Designing a nanobody against a winged helix-turn-helix protein from Nocardioides

The target is a winged helix-turn-helix domain-containing protein from Nocardioides, possibly just one domain of it: MALTNGTRKRTPQTEFKPYIVALLQEVGGEQHVDDLFAELEARMEPILLPGDYETMPPQNEVRWRYNARWARKALVDDGLLMPPRRPGFWELTSEGRAIIVD

The starting nanobody, numbered sequentially along its chain, is: QVQLVETGGGSVQAGDSLTLSCAASERTSSTYVMGWYRQVPGKEREPVAALFPETGITNYADSVEGRFTISRDNAKNTMYLRMSSLKPEDTAVYYCAARTGKTPGRYLVYWGQGTQVTVSS

Predicted starting complex, target first:
Amino acid sequence: MALTNGTRKRTPQTEFKPYIVALLQEVGGEQHVDDLFAELEARMEPILLPGDYETMPPQNEVRWRYNARWARKALVDDGLLMPPRRPGFWELTSEGRAIIVD
Amino acid sequence: QVQLVETGGGSVQAGDSLTLSCAASERTSSTYVMGWYRQVPGKEREPVAALFPETGITNYADSVEGRFTISRDNAKNTMYLRMSSLKPEDTAVYYCAARTGKTPGRYLVYWGQGTQVTVSS
Repeated sequence: MALTNGTRKRTPQTEFKPYIVALLQEVGGEQHVDDLFAELEARMEPILLPGDYETMPPQNEVRWRYNARWARKALVDDGLLMPPRRPGFWELTSEGRAIIVD
Repeated sequence: QVQLVETGGGSVQAGDSLTLSCAASERTSSTYVMGWYRQVPGKEREPVAALFPETGITNYADSVEGRFTISRDNAKNTMYLRMSSLKPEDTAVYYCAARTGKTPGRYLVYWGQGTQVTVSS
């Protein structure tokens, strides 16, 4: 579902959650963010929108990456990802490893 | 449209084994993620096991790890859940599910109708 209120269309943050979980499951439950973001973009490409590619100050991170990081936080709150504990790595919990539906 | 049909449920005693089957009405792609969920009345459906065909990875909920084994027979287009050392807390309706594993694009999820497993003390 696209967001259009006052900005260019972008993919809702919640749409990132199932792709993050699926990607991590397929690579064995954990992945470094650099490799994760490359694969995540490739998988989500058909649903990414022009607003997702805008850069965000002050660090000029691309918006979809920023939203993916917020989706990670939501997944930690849901009990599907581990809280951060290894620099740069995103990790599934045991529940996150077993779920196949979003 | 994929239709999934679970069979093999029933009533058994604690400590027994039981194997569930999930037959697909048409050939699922080799990239479909297949799995089992279960639901106890009054509770949310919970994941039990999943099989990721592109990597061969199998994953299990903590409560069943070491006791349950998920597998697939591609020639028969059938997925299995072998359940051993069954406990009363394993009593539930078991559902098989298939999710498209193909990216890019949105996932599609198909569910079976469920099969009852009852484990008595």

All structures and binding changes described here are a computer model's predictions, not experimental observations.

1. What does F52->N do in the binder's CDR2? It is predicted to be very harmful. The original ring rests against Q25 in a target helix, whereas the mutant cannot be docked reliably. A small amide probably cannot replace that broad surface, so the starting sequence remains the working design.

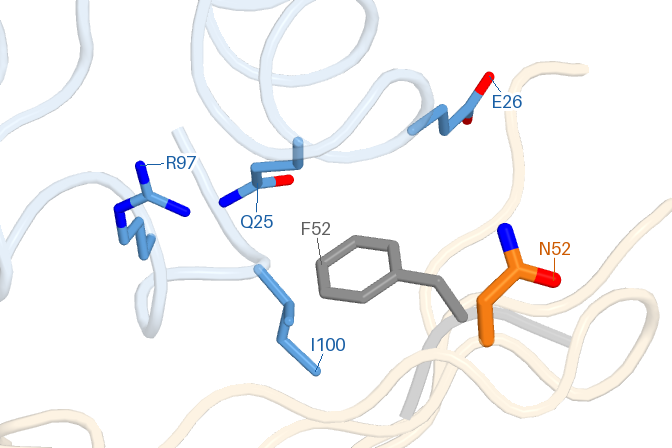
F52->N on the earlier pose near target Q25 and E26, with the old side chain gray, the new one orange and target residues blue. Each close-up shows one of several predicted models, with close polar atoms joined by dashes; the text goes by what most predictions agree on, which may be fewer bonds.

2. How does R99->F in CDR3 fare? It is expected to hurt badly. The binder's R99 forms a salt bridge with target E26, which an uncharged ring cannot do. Losing that pairing may be why the model finds no convincing complex.

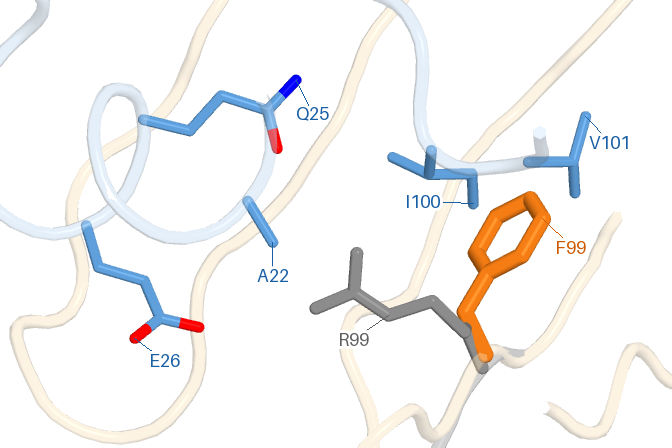
R99->F on the earlier pose near target Q25, E26 and I100.

3. What happens with F52->V + I57->D + P104->Y + R106->E? The set is predicted to destabilize the complex greatly, leaving its geometry uncertain. Binder F52 and P104 originally touch target Q25 and P46, while binder I57 only grazes the surface. Binder R106 pairs with target E15, so a glutamate there could turn attraction into repulsion, though no single mutation can be blamed.

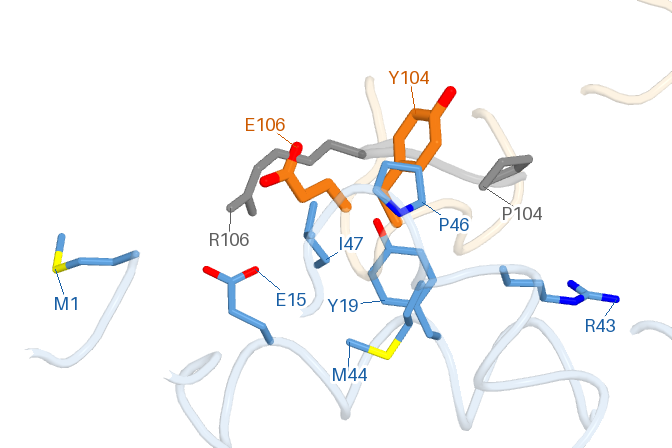
P104->Y and R106->E on the earlier pose near target E15, P46 and I47.

4. And N59->Q + R99->F + T103->E + Y107->F? These are predicted to be very harmful, with no dependable binding arrangement. In the working design, N59 hydrogen-bonds to the backbone of target R97, T103 brushes target Y19, and Y107 lies against target P18, Y19 and A22. R99->F is damaging alone, so we learn little about the other three.

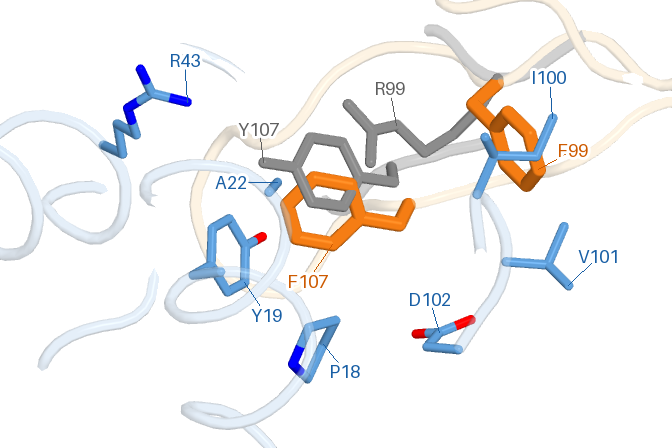
Y107->F and R99->F on the earlier pose near target P18, Y19 and A22.

5. What is the effect of V109->F in CDR3? It is expected to hurt, though less severely than the earlier mutants. The binder's valine meets V101 in the target's C-terminal tail. The mutant's placement is uncertain, but a ring may be too bulky for this small hydrophobic contact.

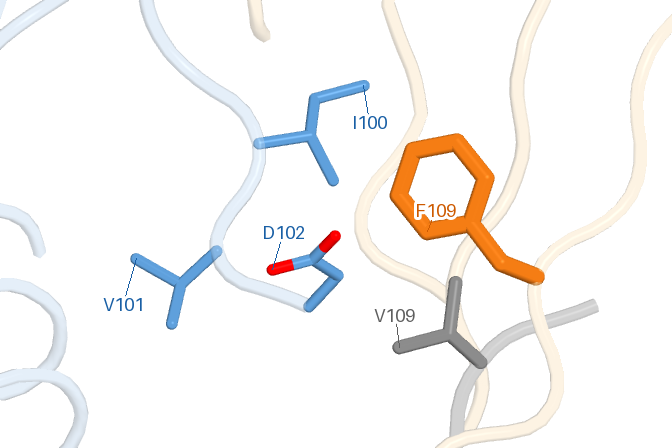
V109->F beside target I100, V101 and D102.

6. How about P104->I, also in CDR3? It is predicted to destabilize the complex severely. The binder's proline sits against target P46, and with isoleucine no trustworthy pose emerges. Both side chains are nonpolar, so proline's restraint on the loop backbone may be what matters.

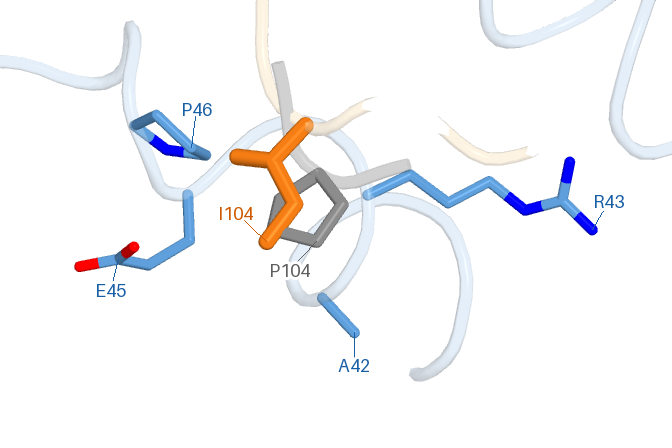
P104->I on the earlier pose near target R43, E45 and P46.

7. What follows from V33->R in CDR1? It is predicted to be very helpful, and the mutant becomes the working design. Valine touches only target I100, while arginine lies along target Q25 and hydrogen-bonds to the backbone of target R97 and I99. Its long reach and several donors probably suit the carbonyls exposed where this helix ends. Elsewhere, binder A50 gains contact with target I100, binder F52 with target E26, and binder D62 forms a salt bridge with target R97. Binder N59 loses its hydrogen bond to that arginine's backbone.

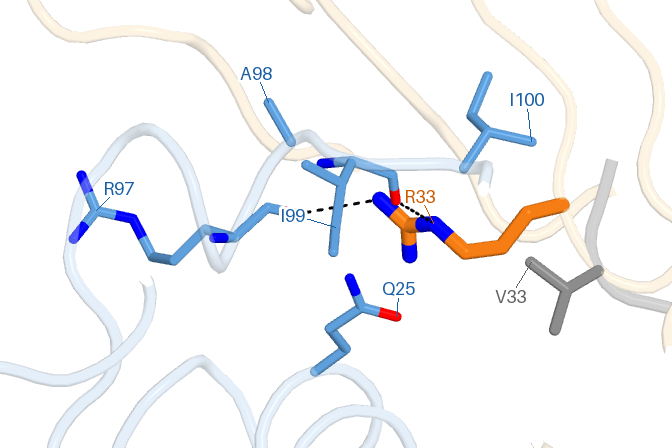
V33->R among target Q25, R97, I99 and I100.

8. With R33 in place, what does F52->Y do? It is expected to hurt considerably. Tyrosine keeps the ring's contacts with target Q25 and E26 and adds a hydrogen bond to Q25. However, binder R33 no longer rests on Q25, and binder D62 loses its salt bridge. The new bond seems to cost more in the surrounding interface than it returns.

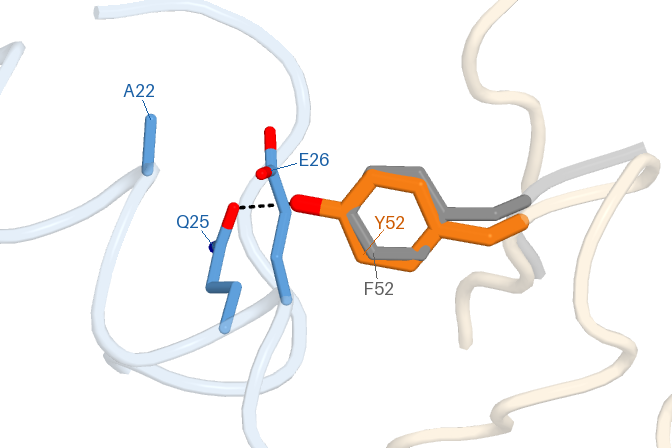
F52->Y beside target A22, Q25 and E26.

9. How does Y32->N in CDR1 turn out? It is predicted to be very harmful, and the model cannot settle on a complex. This binder tyrosine has no lasting contact with the target, so contacts do not explain the result. It may support the loop that carries R33.

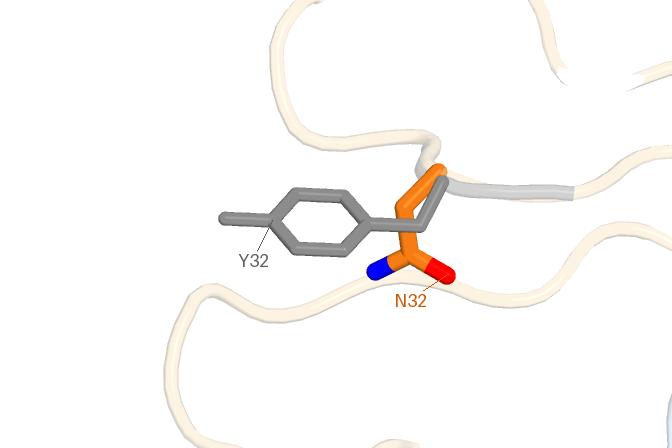
Y32->N on the earlier pose, with no target residue close enough to draw.

10. What about A50->E + A97->D + P104->V + Y107->L? Together they are predicted to destabilize the complex greatly, with no credible docking. Binder A50 touches target I100 and binder A97 grazes it, so two acids would flank a hydrophobic side chain. Binder P104, now against target P18 and Y19, and binder Y107, now against target D102, also change. Burying charge is a plausible problem, but it is not tested separately.

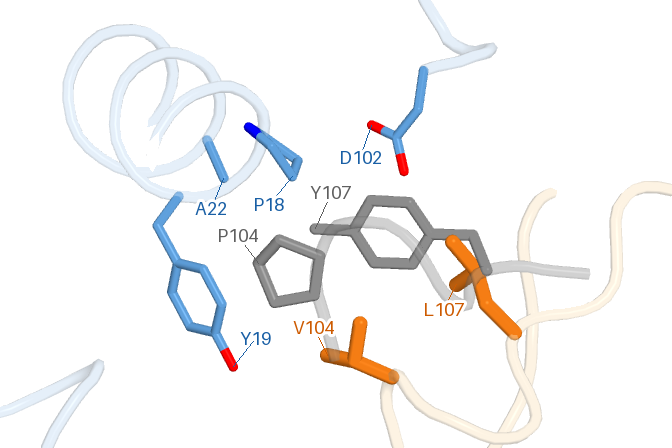
P104->V and Y107->L on the earlier pose near target P18, Y19 and D102.

11. What comes of F52->D in CDR2? It is expected to hurt a great deal. The ring's contacts with target Q25 and E26 disappear, and the short aspartate finds no steady partner. Binder D62 also loses its contacts with target S94 and R97. In this setting, nothing appears to compensate for the missing ring.

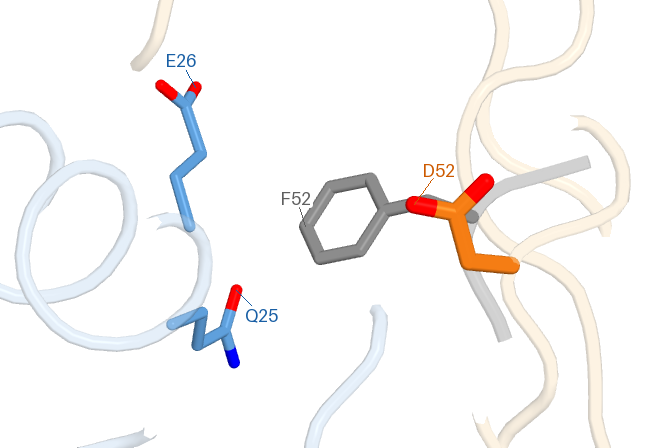
F52->D near target Q25 and E26.

12. And E54->R, in the same loop? It is predicted to be very harmful. The binder's glutamate makes no steady contact with the target, and the mutant has no reliable placement. A positive charge near target E26 might look attractive, and the contacts offer no explanation for the loss.

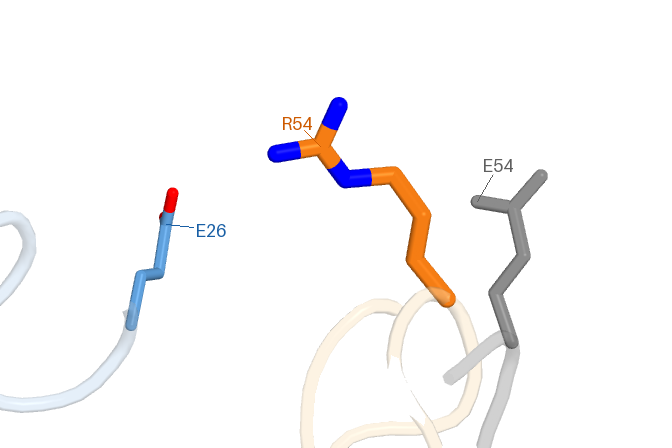
E54->R on the earlier pose near target E26.

13. What does R106->Y do in CDR3? It is predicted to destabilize the complex strongly, leaving the binding mode unresolved. The binder's arginine forms a salt bridge with target E15. Tyrosine has no positive charge to offer, which probably matters in this design.

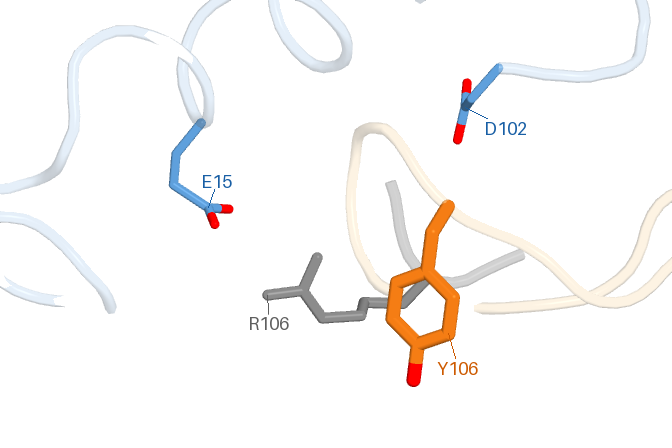
R106->Y on the earlier pose near target E15 and D102.

14. What happens with F52->D + E54->R + N59->G + Y107->W? The combination is predicted to stabilize the complex, and it becomes the working design. Binder R54 now hydrogen-bonds to the backbone of target E26, and binder W107 rests on target A22, whereas the tyrosine touched target D102. Binder D52 and G59 only skim the surface, giving up packing on target Q25, E26 and R97. Binder Y37 and I57 gain contacts with target V101 and G28, although binder D62 loses its salt bridge and binder K102 approaches the like-charged target R43. F52->D and E54->R are each harmful alone, so the mutations seem to depend on one another, and none can take the credit individually.

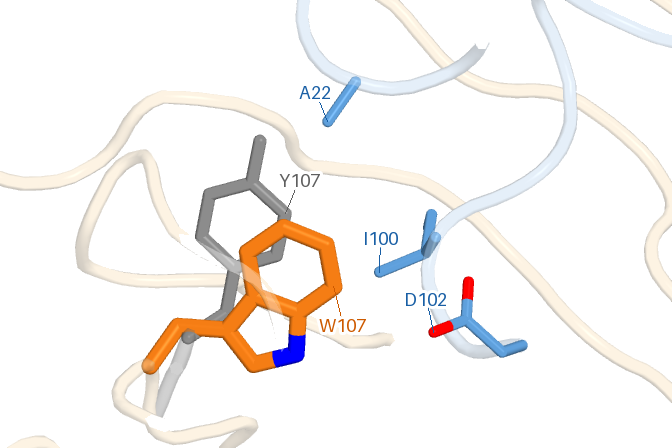
Y107->W near target A22, I100 and D102, with the old binder laid onto the new pose.

15. How does M34->I in CDR1 fare? It is expected to hurt badly, and no clear pose is found. The binder's methionine scarcely reaches target I100, so contacts explain little. This position usually faces a nanobody's core, where a branched side chain could disturb neighboring R33.

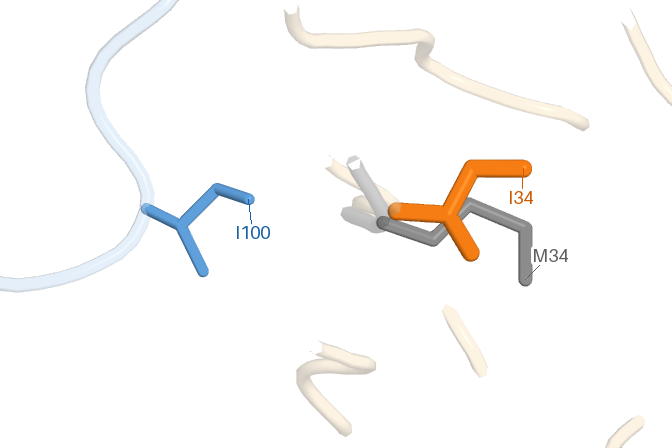
M34->I on the earlier pose near target I100.

16. What is the effect of R33->N + A50->G + G59->A + K102->N? It is predicted to be very harmful, and the mutant cannot be placed with confidence. Asparagine is probably too short to match binder R33, which bonds to target Q25 and the R97 backbone. Glycine removes binder A50's methyl group from beside target A98 and I100. Binder G59 has little contact to lose, and any relief from removing binder K102's charge near target R43 is not enough. The individual costs remain unknown.

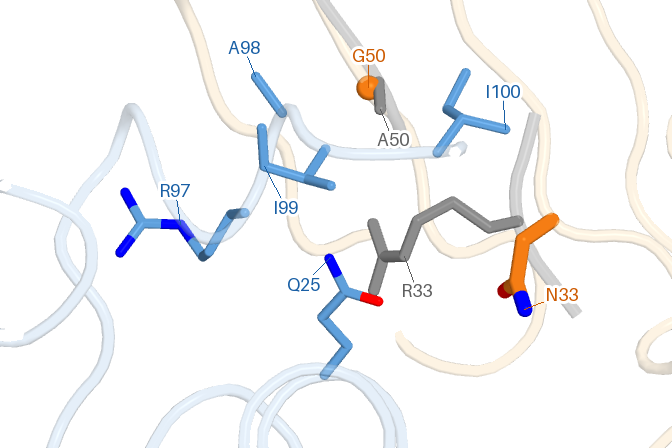
R33->N and A50->G on the earlier pose near target Q25, R97, A98 and I100.

17. What about D52->N + T58->P + G59->N + R99->A? The set is predicted to destabilize the complex greatly, with no convincing arrangement. Binder R99 hydrogen-bonds to target Q25 and the I100 backbone, which alanine's side chain cannot do. Proline may upset binder T58's backbone bond to target R97, while binder D52 and G59 make only glancing contact. Any of the four could contribute.

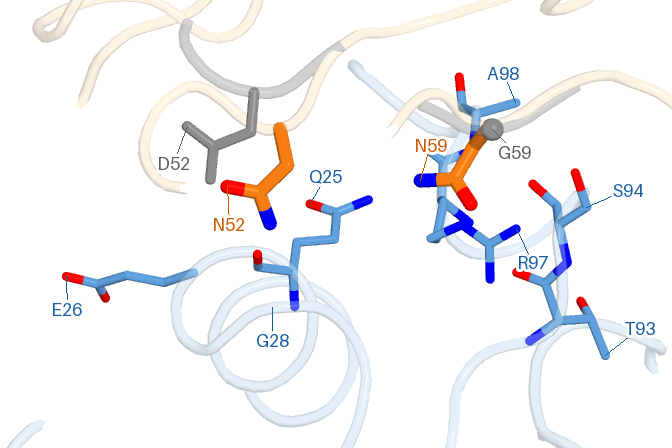
G59->N and D52->N on the earlier pose near target Q25, E26, S94 and R97.

The best design is mutant 14, carrying V33->R + F52->D + E54->R + N59->G + Y107->W. It is predicted to bind far better than the start, although its modelled interface is only moderately confident.

Its sequence is: QVQLVETGGGSVQAGDSLTLSCAASERTSSTYRMGWYRQVPGKEREPVAALDPRTGITGYADSVEGRFTISRDNAKNTMYLRMSSLKPEDTAVYYCAARTGKTPGRWLVYWGQGTQVTVSS

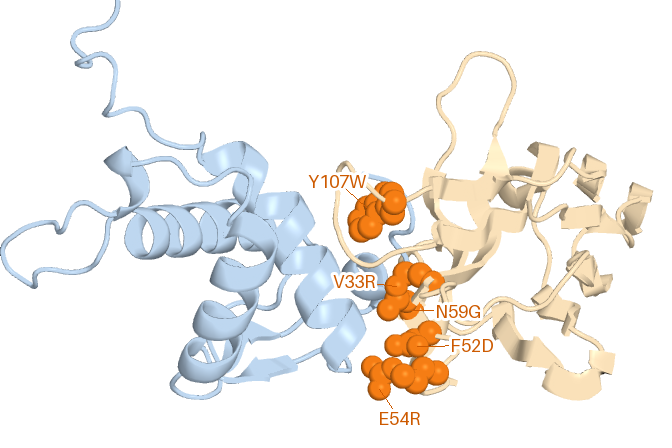
The final complex, with the target pale blue, the binder pale orange and side chains that differ from the start as orange spheres.

The predictions favor a binder that grips both the target's C-terminal stretch, S94 to V101, and the helix face from P18 to E26. Long hydrogen-bond donors suit target Q25 and the nearby exposed backbone. Arginine at binder position 33 has the clearest support, with R99 alongside it. Target A98 to V101 favors nonpolar surfaces, supplied by binder Y37, P47, A50, V109 and W111, while binder P104 and W107 cover the helix around target Y19 and A22.

The predictions argue against extra bulk at binder position 109, replacing binder P104, R99 or R106, and altering binder Y32 or M34 despite their minimal contact. Acids beside target I100 are also suspect. In CDR2, the model favors D52 and R54 only as a pair accompanied by G59 and W107, so these mutations are best kept together.